Target, a PD-(D/E)XK endonuclease-like domain-containing protein from a Thermoprotei archaeon: MSVTHIASRALGLVVECLEALRRVISWFEEARRSPRSVTVTEVARRIASPRSHGGSAEAGRRAHNVWGDPFDACSRAEHWTPLPLAYRLEGVWIYGVADLVRFVNGVPLEVVELKYYENPDRYSIAQVRIYAWLTARCFACRPRAYLVLGWDGRRYGHRLEVEYTPEEVEGEVKSVLRRLEGLNKA

Starting binder, a 122-residue nanobody (VHH): QVQLQESGGGLVQAGGSLRLSCAASGTLYNVQISGWYRQAPGKERELVAGIDGGGTTFYADSVKGRFTISRDNAKNTVYLQMNSLKPEDTAVYYCAVEADDPDDPREVVEYWGQGTQVTVSS

The site centred on a hydrophobic patch formed by target P120, I125, L160 and V162. Around it lay the target's helical R122 and R129, an exposed stretch of backbone at E161 and E163, and R51 in a separate loop. In the starting binder, F58 of CDR2 and L47 of the framework covered the patch, while T57 and Y59 made backbone hydrogen bonds with target E163 and E161. Binder D52 formed a salt bridge with target R122, and CDR3 reached target R51.

Numbering is sequential along each chain and follows no antibody scheme. All structures and binding effects described here were computed rather than measured. Each variant was made from, and compared with, the best design up to that point, called the incumbent.

For F58L in CDR2, the predicted binding verdict was strongly unfavorable. The phenylalanine had rested against target P120, I125, L160 and V162, and with leucine the binder could not be placed reliably. The broad aromatic ring probably filled this patch better than a smaller, branched side chain could.

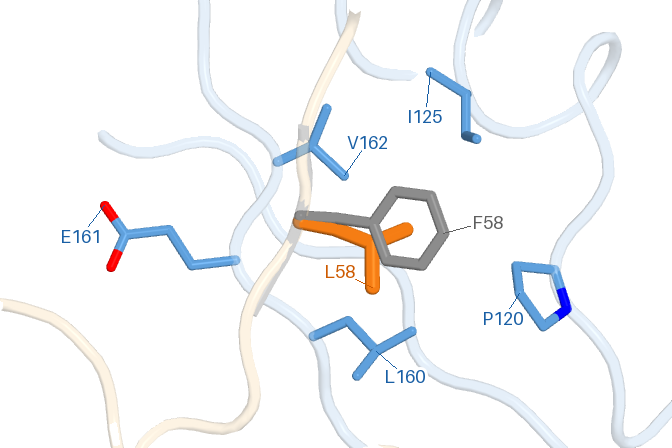
F58L laid onto the earlier design's pose, with the old side chain gray, the new one orange, and target P120, I125, L160, E161 and V162 blue. Here and below, any dashes link polar atoms that lie close in one sampled model; some don't hold up in repeat predictions, and the text doesn't count them.

The consequence of R106L in CDR3 was stronger predicted binding. The arginine had only grazed target R51, whereas L106 made a backbone hydrogen bond to it. Removing a positive charge near another arginine may have let the loop settle there. Binder T57 lost one hydrogen bond to target E163, though it kept the backbone pairing, and binder K64 stopped packing against the same residue. This variant became the incumbent.

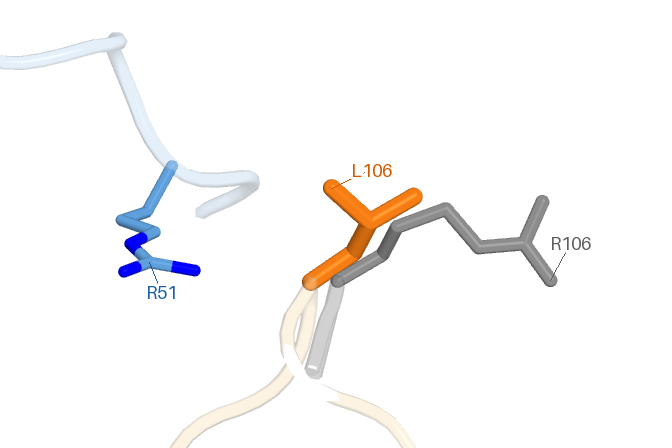
R106L beside target R51.

E107Q in CDR3 seemed to diminish predicted affinity sharply. E107 had no persistent contact with the target, and the variant gave no dependable pose, so contacts did not explain the loss.

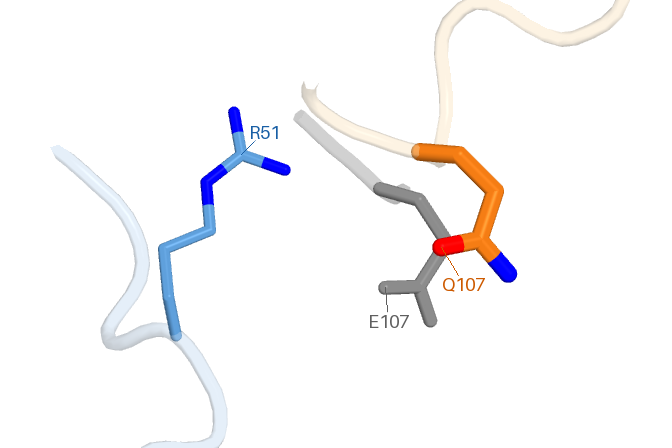
E107Q overlaid on the earlier design's pose, with target R51.

Modelled binding after V108D in CDR3 deteriorated greatly. The incumbent's valine had touched target R51 only lightly. Although aspartate can pair with arginine, no reliable complex emerged, perhaps because the loop needed a nonpolar residue here to hold its shape.

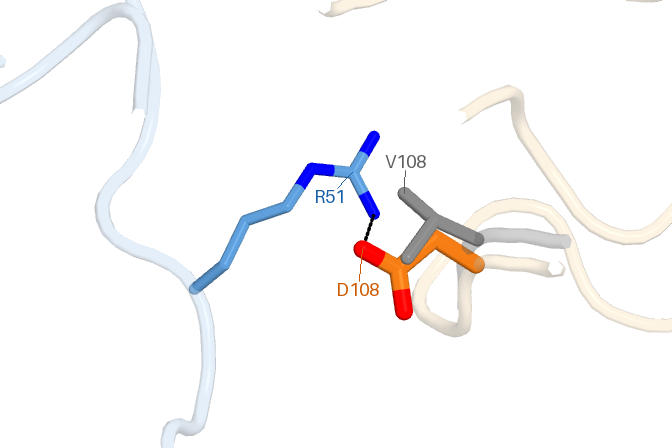
V108D and target R51.

The computed affinity of the D52T variant came out far behind the incumbent's. In CDR2, D52 had both lain against target R122 and formed a salt bridge with it. The neutral threonine kept the packing but lost the bridge, suggesting that the charge was the important part.

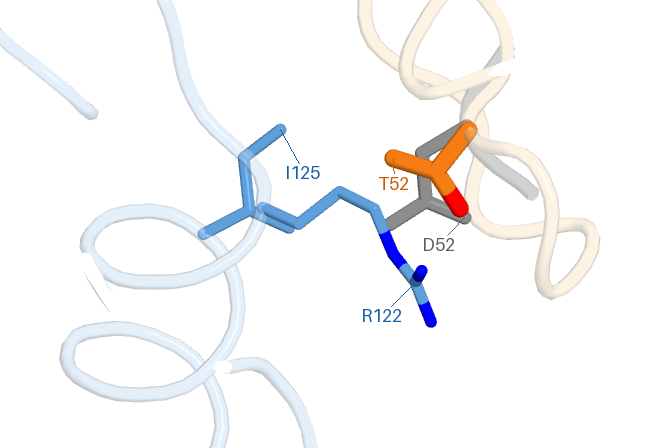
D52T with target R122 and I125.

For T56V in CDR2, the predicted verdict was favorable. In the incumbent, T56 had packed against target I125 alone, while valine contacted both I125 and R129. Exchanging a hydroxyl for a methyl preserved the branched shape and probably suited the isoleucine and the arginine's aliphatic stem. Binder I33 lost its contact with target P120. T56V was carried forward together with R106L.

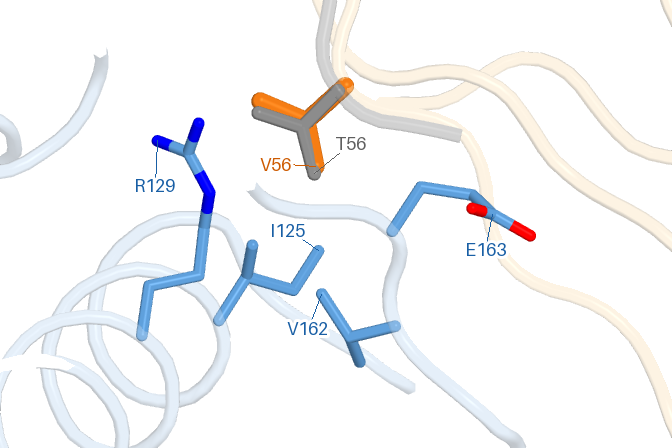
T56V among target I125, R129, V162 and E163.

Repeating F58L on this new incumbent resulted in much weaker predicted binding. This time leucine was placed against the same residues as phenylalanine, target P120, I125, L160 and V162. Binder I33 also regained target P120, and binder Y37 added a hydrogen bond to target N119. Reaching the same neighbours was apparently no substitute for covering them with a ring.

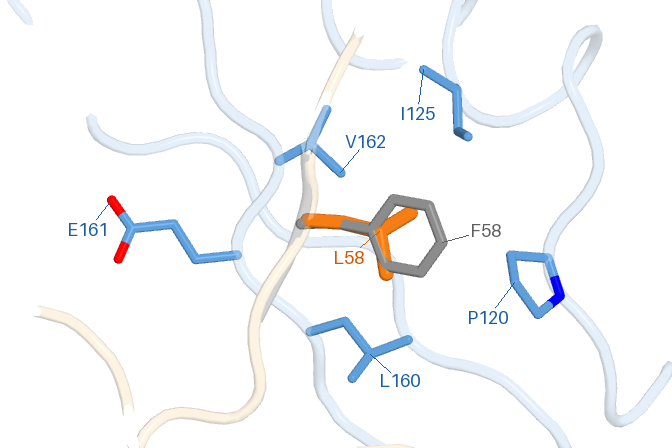
F58L with target P120, I125, L160, E161 and V162.

D52L appeared to reduce computed affinity severely. Leucine could not reproduce the aspartate's salt bridge with target R122, and the binder's placement became uncertain. As with threonine, the likely cost was the missing negative charge.

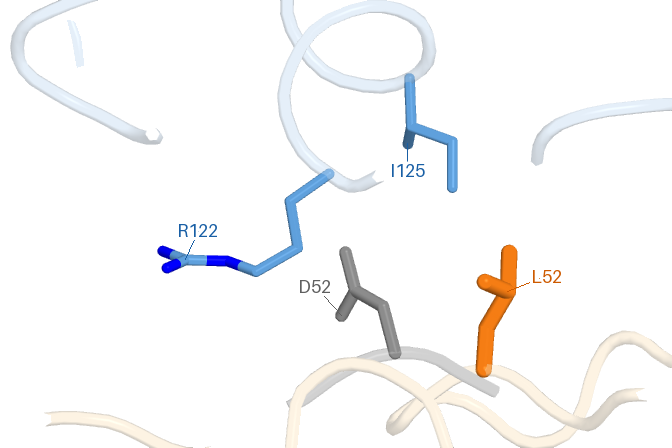
D52L near target R122 and I125.

Predicted binding after G53I in CDR2 deteriorated. Glycine had scarcely reached target R122, whereas isoleucine packed against it. That arginine also gained a hydrogen bond from binder Q32 and a contact with binder I33. The added contacts did not account for the decline, though a bulky replacement for glycine may have strained the loop.

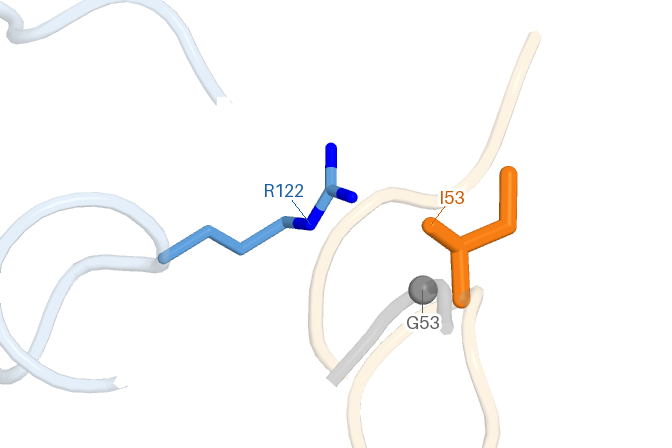
G53I beside target R122.

Set against the incumbent, the I33V variant fell far behind in predicted affinity. I33 in CDR1 had leaned on target D121, and the valine variant had no well-defined pose. Such sensitivity to the loss of a single carbon suggested a close fit, either against the target or within the binder.

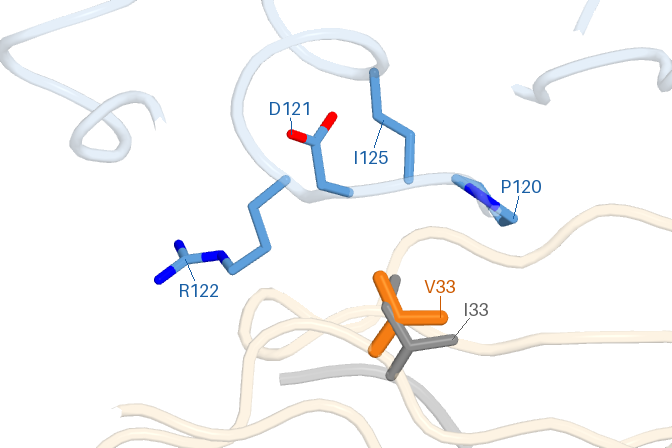
I33V with target P120, D121, R122 and I125.

The computed verdict on V56L was strongly unfavorable. Valine had fitted against target I125 and R129, but leucine yielded no trustworthy complex. Since threonine had been workable and valine better, the position seemed to need a compact, beta-branched shape, with hydrophobicity helping only within that shape.

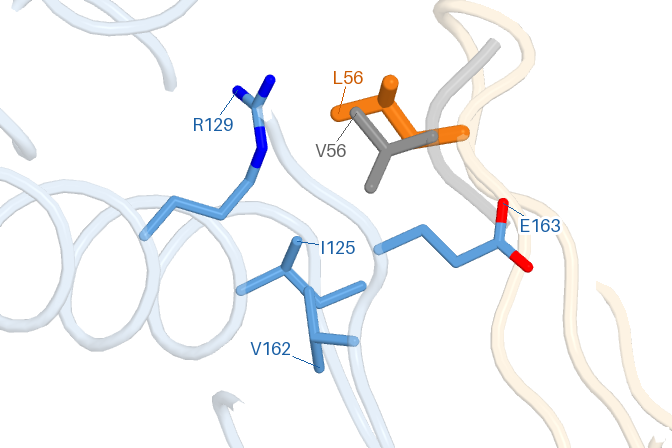
V56L among target I125, R129, V162 and E163.

E107P led to weaker modelled binding. Neither residue held a stable contact with the target, and a backbone hydrogen bond gained between binder P105 and target R51 did not explain the result. Both proline and glutamine removed a negative charge, which may have mattered to the loop's conformation or its attraction to R51.

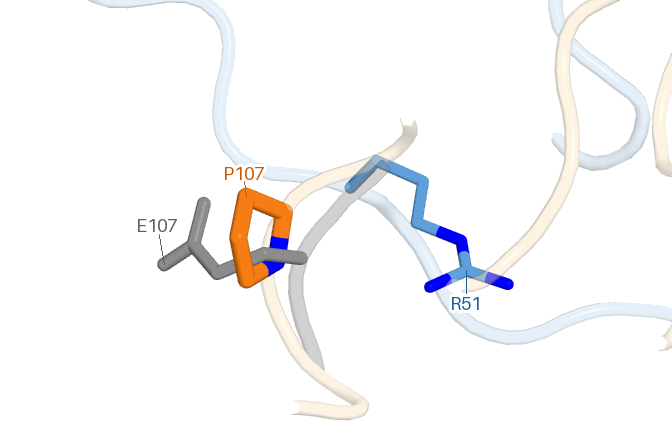
E107P and target R51.

Q32W in CDR1 seemed to lower predicted affinity greatly. The glutamine had made only glancing contact with target R122, and with tryptophan the binder found no convincing position. The large indole may have been hard to accommodate at this edge of the interface.

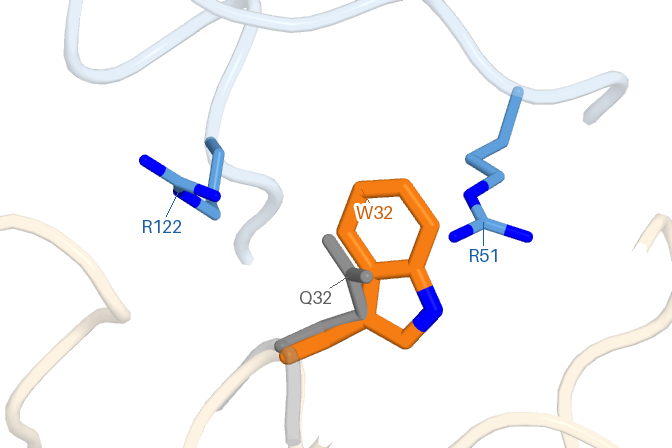
Q32W laid onto the earlier design's pose, with target R51 and R122.

Computed binding after I33Q worsened steeply. Isoleucine had contacted target D121, while the glutamine variant could not be positioned with confidence. Together with I33V, this suggested that both the shape and the nonpolar character of isoleucine mattered, even beside an acidic residue.

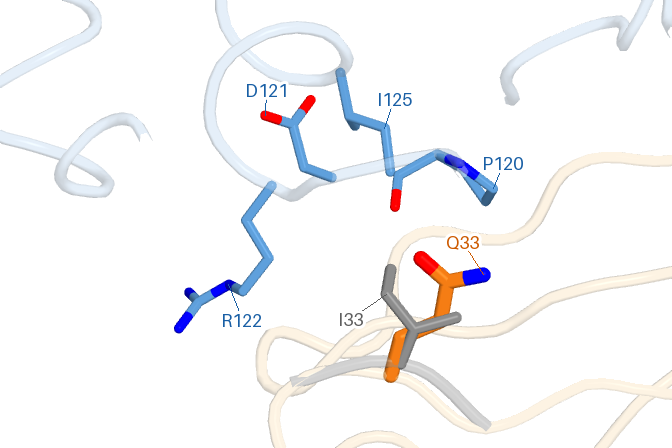
I33Q overlaid on the earlier design's pose, with target P120, D121, R122 and I125.

The expected affinity of the F58K variant trailed the incumbent's by a wide margin. The ring that had covered target P120, I125, L160 and V162 was gone, and no reliable pose remained. Like leucine, lysine lacked a flat aromatic surface, and its charge was probably costly to bury as well.

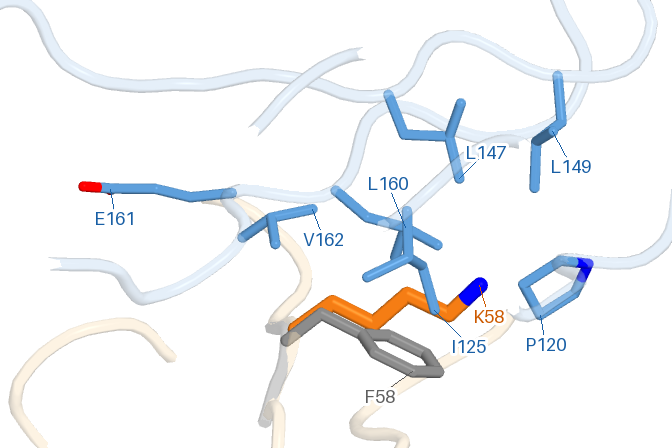
F58K on the earlier design's pose, with target P120, I125, L147, L149, L160, E161 and V162.

For T57R in CDR2, the predicted binding verdict was favorable. Arginine retained the threonine's backbone hydrogen bond with target E163 and added both packing and a salt bridge to that residue. The long, positive side chain appeared to reinforce an existing backbone pairing, and the mutation was kept.

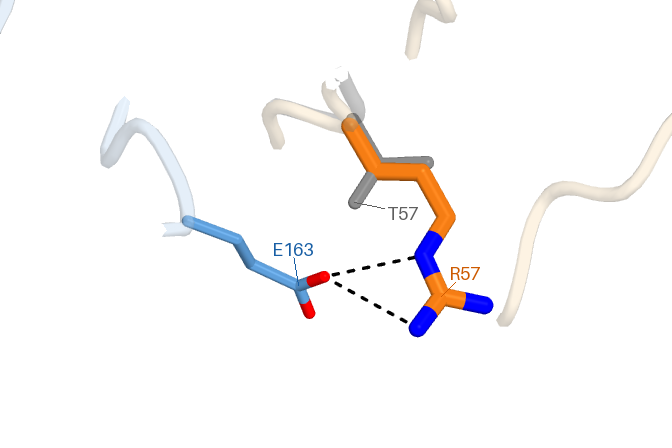
T57R beside target E163.

The best design overall carried T56V, T57R and R106L. It was predicted to bind far better than the starting nanobody, and its interface was modelled with confidence.

Final binder: QVQLQESGGGLVQAGGSLRLSCAASGTLYNVQISGWYRQAPGKERELVAGIDGGGVRFYADSVKGRFTISRDNAKNTVYLQMNSLKPEDTAVYYCAVEADDPDDPLEVVEYWGQGTQVTVSS

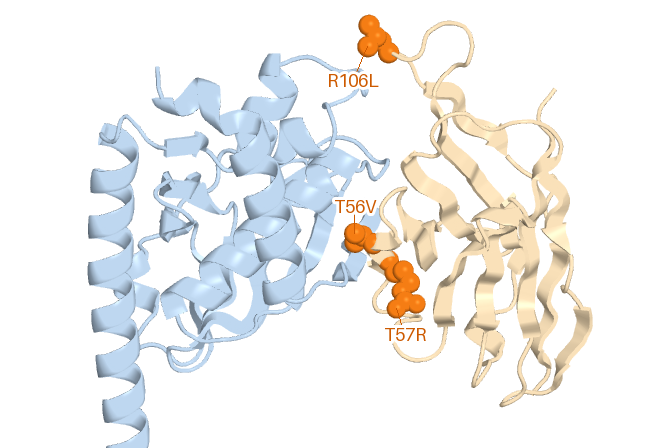
The whole final complex, with the target pale blue, the binder pale orange, and the side chains changed by T56V, T57R and R106L as orange spheres.

The predictions favored an interface carried mainly by CDR2. Binder position 58 called for an aromatic ring over target P120, I125, L160 and V162, and position 52 for an acid paired with target R122. Position 56 did best with a small, beta-branched hydrophobic residue against target I125 and R129, and position 57 with an arginine reaching target E163. Outside CDR2, the models preferred isoleucine at binder position 33 and leucine over arginine at 106, near target R51. Binder L47 on the patch, Y59 along the target backbone, and the salt bridges from binder D61 and D100 to target R159 and R51 were present in both the starting and final designs but were never tested by mutation.

The predictions disfavored replacing the binder's F58 ring, neutralizing D52 or E107, shortening I33 or making it polar, putting an acid at 108, and adding bulk at 32, 53 or 56. Extra contacts alone did not ensure better predicted binding, and binder residues with little or no target contact were not necessarily free to change.